YebG is a bacterial protein induced by DNA damage, and the binder here is an antibody Fv. The site spans a strand region, rich in hydrogen-bonding partners, and neighbouring helices that mix hydrophobic and acidic side chains.

Target: MAVEVKYVVVRNGEEKMTFASKKEADAYDKMLDLADNLGEWLQQAPLALDEEQRDTLSFFLAEHKEMLTHILRGGAPQQADAKAAKPKGEKKAAAKAEGASEKQAA

Starting antibody: VH: EVKLVESGGGLVKPGGSLKLSCAASGFLLKFNNMSWIRQTPEKRLEWVATIYAYNGNTYYPDSVKGRFTISKDNARNTLYLQMSSLRSGDTALYYCTRRYIRRSEDVVWGQGTTVTVSS VL: DVLMTQTPLSLPVSLGDQASISCRSSQSLLNSNGVSQLEWYLQKPGQSPKLLIYKASERLSGVPDRFSGSGSGTDFTLKISRVEAEDLGVYYCFQRSISSNTFGSGTKLEIK

In silico complex, binder last:
């Protein structure tokens, strides 16, 4: 037990998400920047994507930028990716749930 | 079209358990913050649980902490609420909601599923 | 806990009247960036709640400009400049943060 430090990503004046480490918060913030840039660029694609579809694609590319970079350098997509495994953005431990309380809700 | 459909409500005795489901279509749970909100017979709205996209953090009010667990299955695009140690005060219409992580004002509510806790 | 006090609980009006609904929080809703995360919802009979105003004063796209939100910190107001029949229902204010969310008790806007 001790002081718990949380890092909050804020965008457009809105608190978006809390992280246990600055590294995780910075990674998320950079991923959002990349998704924004990809979304803007994808407007030039000759595809009839609605806004939600374009946003989803931009997030997918941004979240998987290492794989995208690997492919751009001529690599093949890795099929053993489930082993590396837990998607970092979806990493979830039940332990996080224990931190929630009515005061955090109310 | 974006849609949320809740199910799994019903009549249950005090101390009982129930698991609610919320099937999402037209969007991916992975990119949305998901919540359960209930409306009591007196028409009060009460937040019950939230699970965040990306890191999966969960939050609950004290009134349900330790009794309710929010979870999701991204592959099935389905949100869950596991409820246990149910009390008469948990009687409500339970709504599933989503907020898009890029635009938090982009909010969708389902139609709700009714939970009645009664002897 | 953040308590949200909404007044009045019932607001009878004639069509065309101005309506004003107050919401007060037990503590400041300003986040570290000076933004009040306060929302206003309308629930019409038989429907789920629908968002009208976010960040205290920002009108959601498609919401008529006769709806306006104001206030900051602890005191907030929703104003309807000319009530129409489609505006009738129950209005809720809602504070939200990453870990804590609270609705007001509701204000029923009804004819008369």
């Amino acid at each position: 037990m001790a002081v718990e430090v949380k890092y909050v990503v804020v965008r457009n004046g809105e608190e978006k998400m809390t992280f246990a480490s600055k590294k995780e918060a910075d990674a998320y913030d950079k991923m959002l920047d990349l998704a924004d840039n990809l979304g803007e660029w994808l407007q030039q694609a000759p595809l009839a994507l609605d806004e939600e579809q374009r946003d989803t694609l931009s997030f997918f590319l941004a979240e998987h930028k290492e794989m995208l970079t690997h492919i751009l350098r001529g690599g093949a997509p890795q099929q053993a990716d489930a082993k590396a495994a837990k998607p970092k953005g979806e990493k979830k431990a039940a332990a996080k749930a224990e931190g929630a309380s009515e005061k955090q809700a109310a | 079209e974006v849609k949320l459909v809740e199910s799994g409500g019903g009549l249950v005795k005090p101390g009982g358990s129930l698991k609610l489901s919320c099937a999402a279509s037209g969007f991916l749970l992975k990119f949305n913050n998901m919540s359960w909100i209930r409306q009591t017979p007196e028409k009060r709205l009460e937040w019950v649980a939230t699970i965040y996209a990306y890191n999966g953090n969960t939050y609950y009010p004290d009134s349900v902490k330790g009794r309710f667990t929010i979870s999701k299955d991204n592959a099935r695009n389905t949100l869950y609420l596991q409820m246990s140690s149910l009390r008469s005060g948990d009687t409500a219409l339970y709504y599933c909601t989503r907020r898009y992580i890029r635009r938090s004002e982009d909010v969708v509510w389902g139609q709700g599923t009714t939970v009645t806790v009664s002897s | 806990d953040v308590l949200m006090t909404q007044t009045p609980l019932s607001l009878p009006v004639s069509l065309g009247d101005q309506a004003s609904i107050s919401c007060r929080s037990s503590q400041s809703l300003l986040n570290s960036n000076g933004v009040s995360q306060l929302e206003w919802y309308l629930q019409k009979p038989g429907q789920s709640p629908k968002l009208l105003i976010y960040k205290a004063s920002e009108r959601l796209s498609g919401v008529p400009d006769r709806f306006s939100g104001s206030g900051s910190g602890t005191d907030f107001t929703l104003k309807i400049s000319r009530v129409e029949a489609e505006d009738l229902g129950v209005y809720y204010c809602f504070q939200r943060s990453i870990s804590s969310n609270t609705f007001g008790s509701g204000t029923k806007l009804e004819i008369k």

H: and L: mark heavy- and light-chain residues, numbered sequentially along each chain, and unprefixed residues belong to YebG. All structures and outcomes are computed, not measured. Each candidate is compared with the parent sequence, the best design so far, and replaces it only if predicted to bind better.

The first candidate changes R to V at position H:98 and R to W at position H:102, both in CDR-H3. H:R98 grazes E52, while H:R102 forms salt bridges with D36 and D55, hydrogen-bonds to S58 and rests against F59. Does predicted binding improve?

Result: No, it declines sharply, and no reliable pose emerges. Losing positive charge beside acidic residues is a plausible cause, though the substitutions cannot be separated.

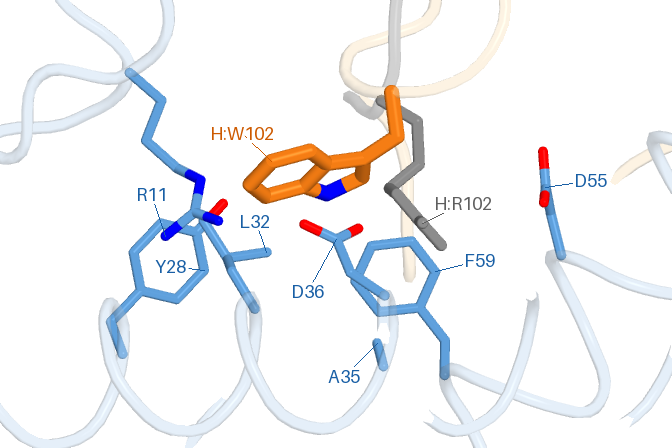
R to W at H:102, overlaid on the parent pose near D36, D55 and F59, with the old side chain gray, the new one orange and target residues blue. These views use one predicted model apiece and draw its polar contacts as dashes; the text goes by what most predictions agree on, which may be fewer bonds.

Next come F to Y at position H:31 in CDR-H1 and Y to K at position H:54 in CDR-H2. H:F31 lies against T56 and F59, and H:Y54 against a patch including M17, F19, Y28 and M31. Before this goes on an order sheet, is it expected to hurt?

Result: Yes, predicted binding suffers, and the placement becomes uncertain. Lysine may suit that hydrophobic patch poorly, but it is not tested alone.

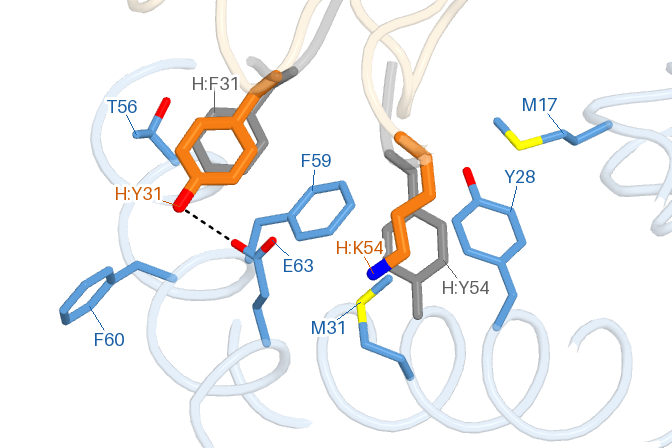
Y to K at H:54 and F to Y at H:31, with M17, Y28, M31 and F59.

In CDR-L3, H-bonding is open to L:S97, but it makes no lasting target contact. Is S to Y at position L:97 predicted to be better, worse or the same?

Result: Much worse, with no dependable model of the complex. Contacts do not explain this, though a bulky ring might distort the loop.

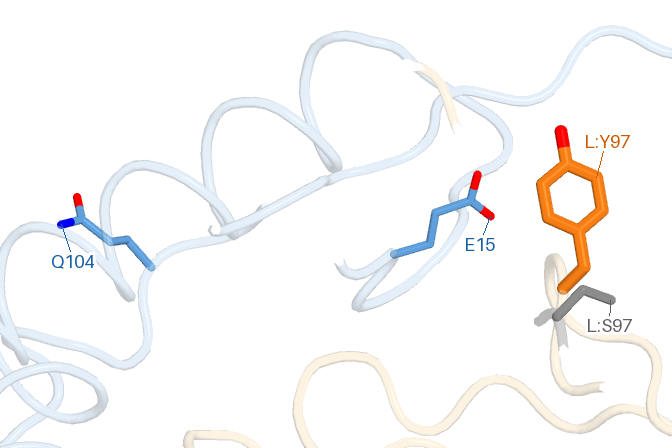
S to Y at L:97, with E15 and Q104.

Further along that loop, L:N101 also lacks a steady partner. Is N to M at position L:101 likely to hurt the interaction?

Result: No, it probably stays the same. The pose shifts and the L:S32 backbone gains a hydrogen bond to E15, but methionine finds no partner either, which may explain the tolerance.

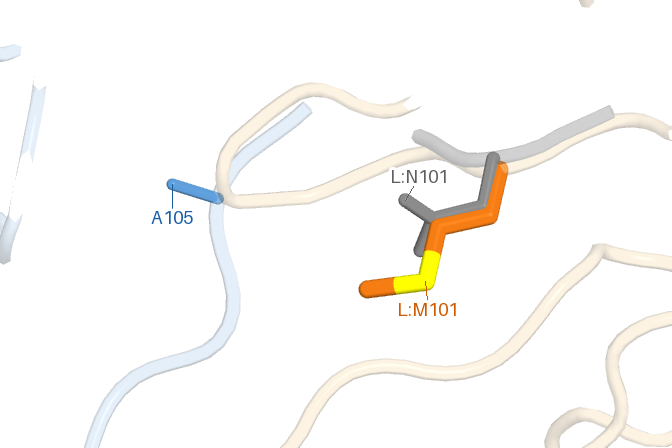
N to M at L:101, with A105.

Another CDR-L3 candidate combines I to N at position L:98 with S to Q at position L:99. L:I98 nestles against E15, M17 and T18, while L:S99 has no consistent contact. How does predicted affinity compare with the parent's?

Result: It falls far short, and the pose is unreliable. Putting a polar amide in place of isoleucine may spoil the fit against the strand, although glutamine could contribute.

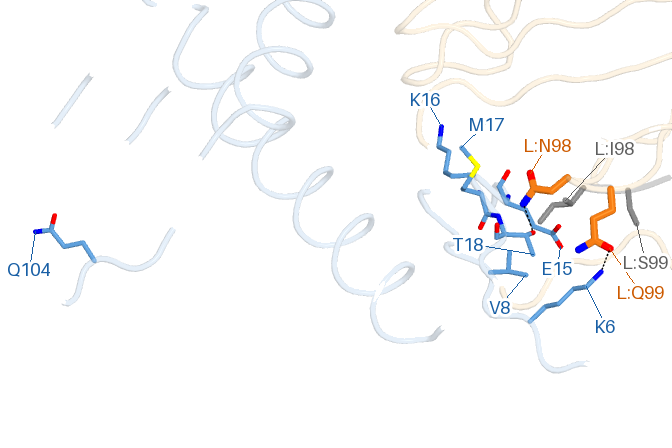
I to N at L:98 and S to Q at L:99, with E15, M17 and T18.

H:Y59 in CDR-H2 only brushes T18. Does Y to R at position H:59 improve modelled binding?

Result: No, it drops steeply, leaving no trustworthy pose. So faint a contact hardly explains the loss, but the ring may help support the surrounding loops.

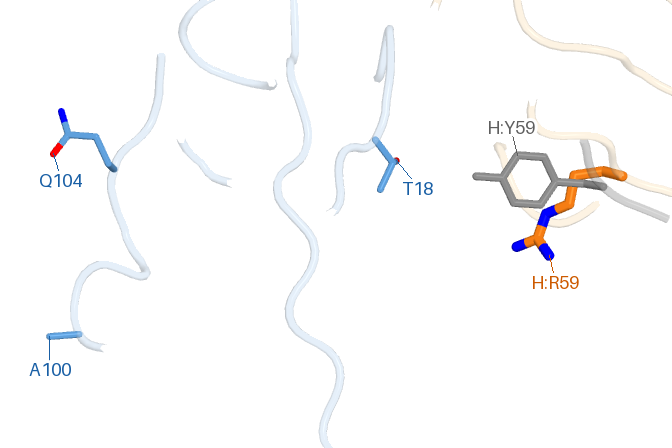
Y to R at H:59, with T18, A100 and Q104.

In the same loop, H:A53 makes glancing contact with M17. Is A to L at position H:53 expected to weaken binding?

Result: No, it is predicted to help, and this becomes the parent sequence. Leucine has no steady contact itself, but the pose shifts, bringing H:K30 against E63 and H:I101 against Y28. The benefit therefore looks indirect.

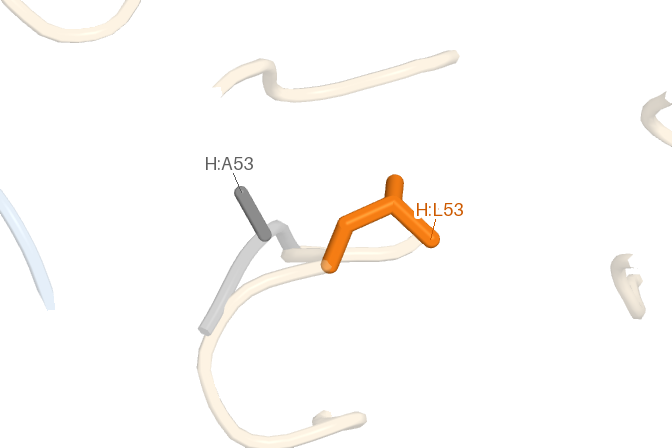
A to L at H:53, with no target residue close enough to draw.

H:F31 now leans on F59. Does F to V at position H:31 make predicted binding better, worse or the same?

Result: About the same, so phenylalanine stays. Valine still reaches F59, although the pose moves and H:R102 loses its contacts with S58 and F59. A smaller hydrophobic group apparently suffices here.

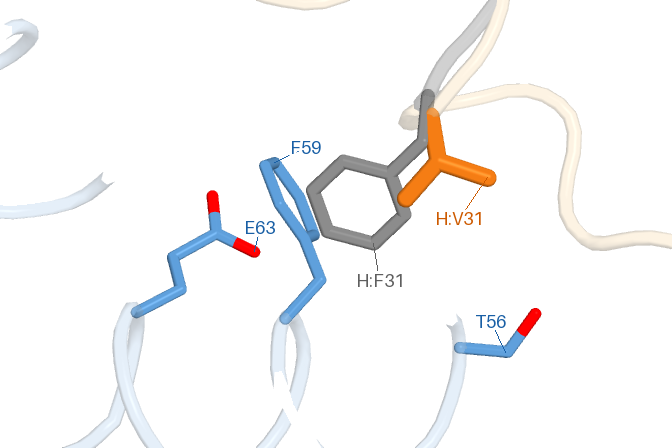
F to V at H:31, with T56, F59 and E63.

In CDR-H3, H:Y100 hydrogen-bonds to D55 and lies against both D55 and F59. Is Y to R at position H:100 likely to damage the interaction?

Result: No, it should help, and arginine is carried forward. It forms salt bridges with E51 and D55, and framework residue H:V2 now meets E52. H:R103 gives up its bridge to D55 and the packing gained with H:L53 disappears, but matching this acidic helix with a positive charge seems to outweigh those losses.

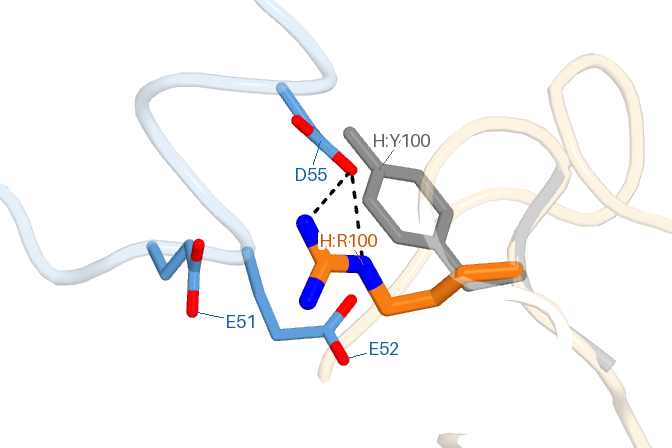
Y to R at H:100, with the earlier binder overlaid on the new pose beside E51, E52 and D55.

Now take T to P at position H:58 and R to H at position H:103. H:T58 in CDR-H2 has no stable target contact, and H:R103 in CDR-H3 pairs with E51. How does expected affinity compare?

Result: It falls well below the parent's. Histidine only skims E51, and H:N55 and H:N57 lose their hydrogen bonds to the T18 backbone, despite new contacts elsewhere. Proline may distort CDR-H2, though neither substitution is isolated.

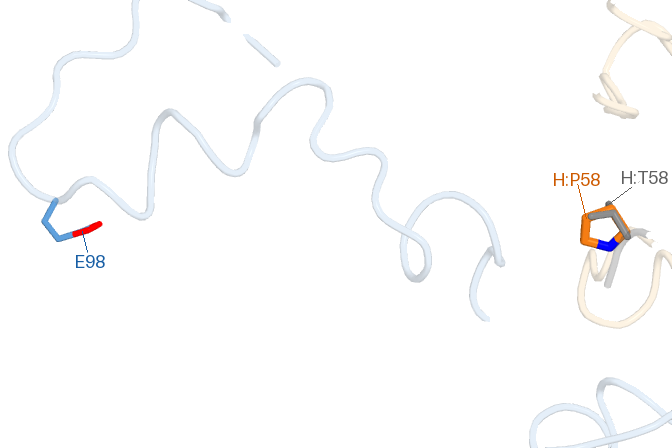
T to P at H:58, with E98.

The next candidate pairs F to Y at position H:31 with N to S at position L:33. H:F31 contacts T56 and F59, while L:N33 in CDR-L1 lightly touches V10 and G13. Is predicted binding improved?

Result: Yes, and both enter the parent sequence. Tyrosine keeps the old contacts, extends to F60 and E63, and hydrogen-bonds to E63. Serine settles against G13, and neighbouring L:S32 gains hydrogen bonds to E15. Either substitution, or both, could be responsible.

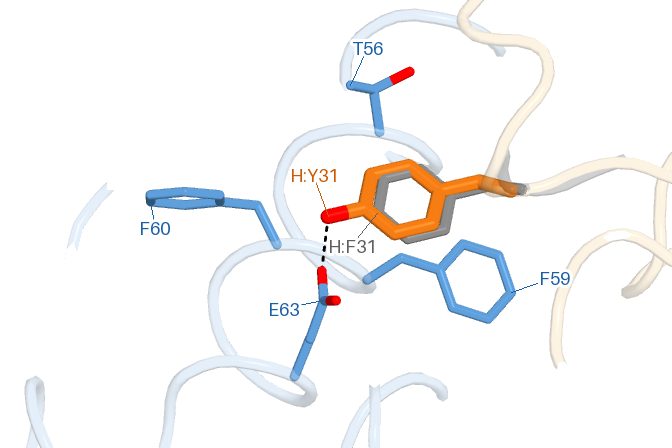
F to Y at H:31, with T56, F59, F60 and E63.

Next door, H:K30 forms a salt bridge with E63. Would ordering K to Y at position H:30 be expected to cost any binding?

Result: No, the prediction is essentially neutral, and lysine remains. Tyrosine rests against E63 and hydrogen-bonds to it, while H:Y31 loses its packing there. A polar contact seems able to stand in for the charge.

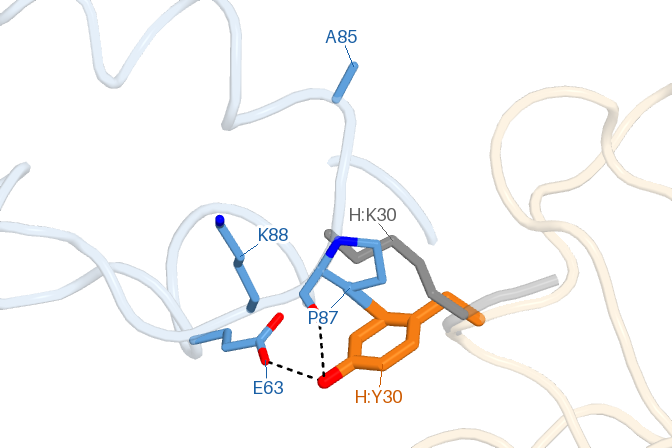
K to Y at H:30, with E63, P87 and K88.

H:Y31 spans T56, F59, F60 and E63, hydrogen-bonding to the last. Is Y to K at position H:31 better, worse or the same in the model?

Result: Worse. Lysine bridges to E63 and keeps F59, but lets go of T56 and F60, while H:R102 loses its bond to S58. The new charge apparently cannot replace the ring's broad coverage.

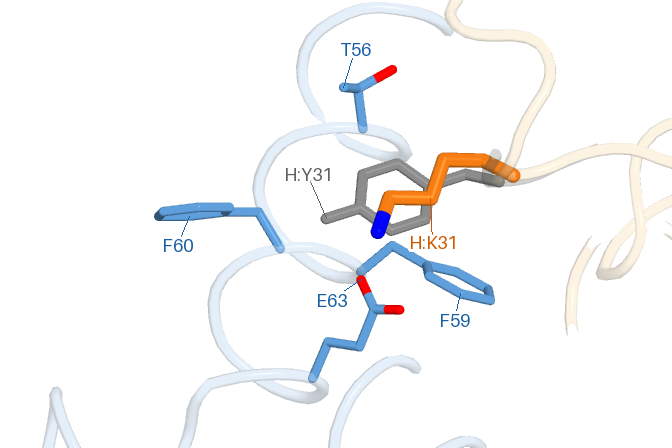
Y to K at H:31, with T56, F59, F60 and E63.

Another candidate makes Y to R at position H:31 and Y to H at position H:52. The first tyrosine covers that same helical patch, and the second, in CDR-H2, sits against M17. Are these likely to hurt?

Result: Yes, predicted binding is far weaker. Arginine bridges to E63 and touches F59 and F60 but loses T56, and histidine retains M17. As with lysine, the H:R102 bond to S58 disappears. Positive charge may be a poor trade at H:31, but histidine could share the blame.

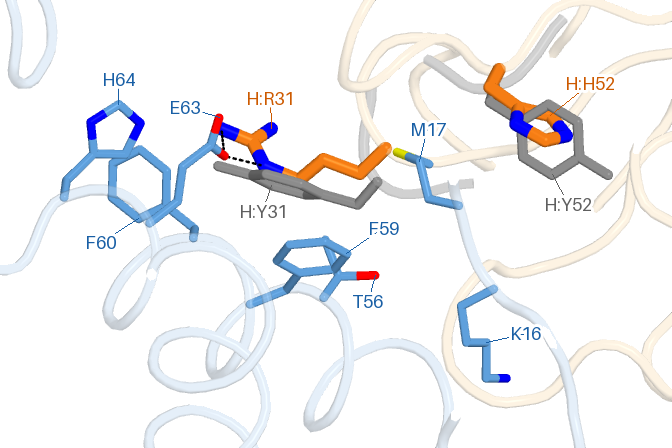
Y to R at H:31 and Y to H at H:52, with M17, F59, F60 and E63.

Consider L to A at position H:28 with Y to D at position H:54. H:L28 in CDR-H1 touches T56, and H:Y54 covers M17, F19, Y28 and M31. How does computed affinity compare?

Result: It closely matches the parent's, so neither is kept. Alanine still reaches T56, but aspartate makes no steady contact and H:N55 loses its hold on the strand. H:L53 and H:N57 move onto M17, perhaps compensating. The H:Y54 ring thus seems dispensable here, so its removal alone may not explain the earlier lysine result.

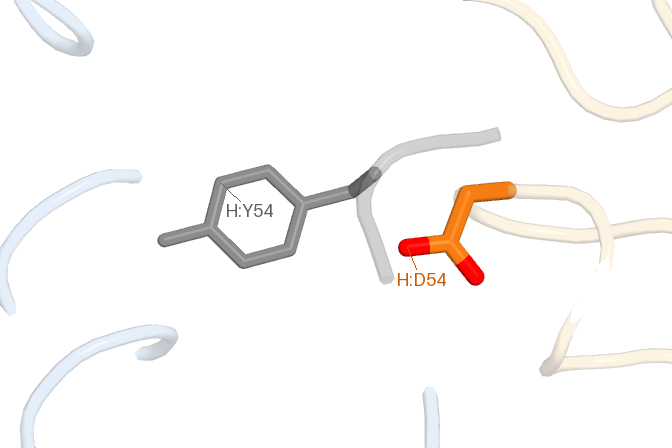
Y to D at H:54, with the earlier binder overlaid on the new pose and no target residue close enough to draw.

L to A at position H:53 restores the starting residue, and comes with Q to M at position L:37 in CDR-L1. H:L53 has no lasting contact, and L:Q37 just reaches E14. Does predicted binding improve?

Result: Yes, and both are carried forward. Alanine brushes M17 again and methionine lies against E14, while H:R103 loses its bridge to E51. These modest changes do not clearly explain the gain.

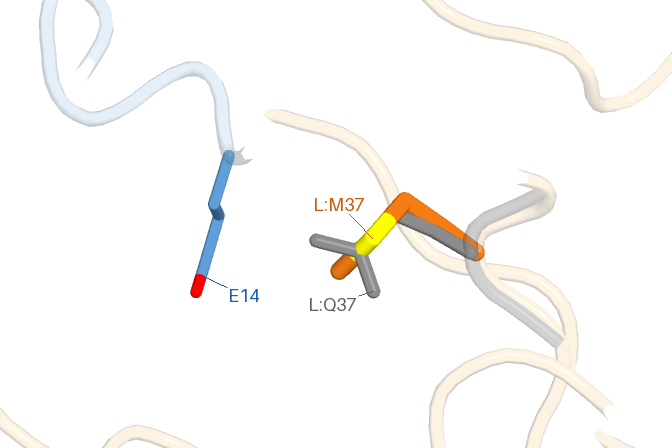
Q to M at L:37, with E14.

L:M37 now rests on E14. Is reversing it, M to Q at position L:37, expected to hurt?

Result: No, predicted binding is essentially unchanged, and methionine stays. Glutamine grazes G13 and E14, and the H:R103 bridge returns. This suggests that alanine at H:53 supplied most of the previous gain. Since leucine was favored earlier, that position's preference may depend on the other substitutions.

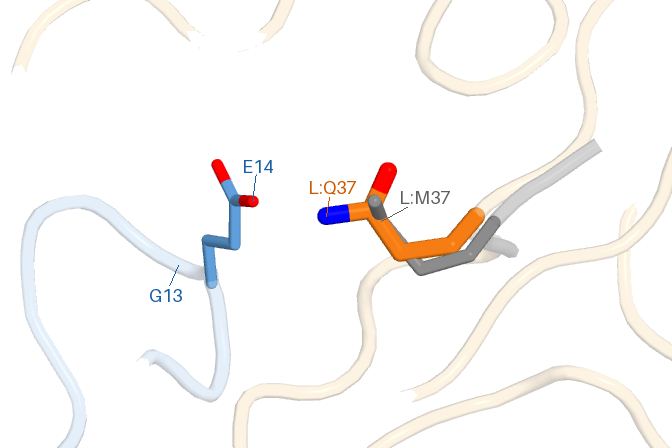
M to Q at L:37, with G13 and E14.

The best design overall carries H:Y31, H:R100, L:S33 and L:M37. It is predicted to bind far better than the starting antibody, with a confidently modelled interface.

Final antibody: VH: EVKLVESGGGLVKPGGSLKLSCAASGFLLKYNNMSWIRQTPEKRLEWVATIYAYNGNTYYPDSVKGRFTISKDNARNTLYLQMSSLRSGDTALYYCTRRRIRRSEDVVWGQGTTVTVSS VL: DVLMTQTPLSLPVSLGDQASISCRSSQSLLNSSGVSMLEWYLQKPGQSPKLLIYKASERLSGVPDRFSGSGSGTDFTLKISRVEAEDLGVYYCFQRSISSNTFGSGTKLEIK

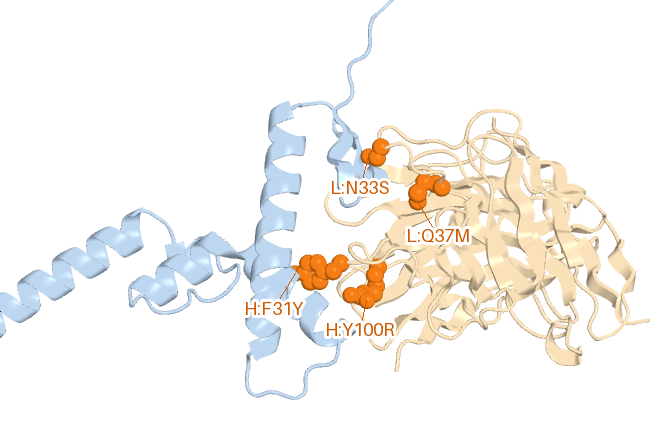
The final complex, with the target pale blue, the binder pale orange and side chains that differ from the start as orange spheres.

For this target, the predictions favor positive charge in CDR-H3 facing the acidic helices. H:R100 pairs with E51 and D55, H:R102 with D36 and D55, and H:R98 with E52, though only H:R100 is tested alone. At H:31 they favor an uncharged side chain against F59, with tyrosine also reaching F60 and E63. Lysine and tyrosine both serve at H:30.

Along the strand, the modelled interface uses hydrophobic packing from H:Y52 and L:I98, hydrogen bonds from H:N55 and H:N57 to the T18 backbone, and a salt bridge from L:R96 to E14. Small polar residues at L:32 and L:33 fit beside E15 and G13. H:54, L:37 and L:101 show some latitude, and H:53 seems to depend on context.

The predictions argue against positive charge at H:31, arginine at H:59 and tyrosine at L:97. On the weaker evidence of paired substitutions, they also discourage removing the arginines at H:98 and H:102, placing proline at H:58 and making L:98 polar.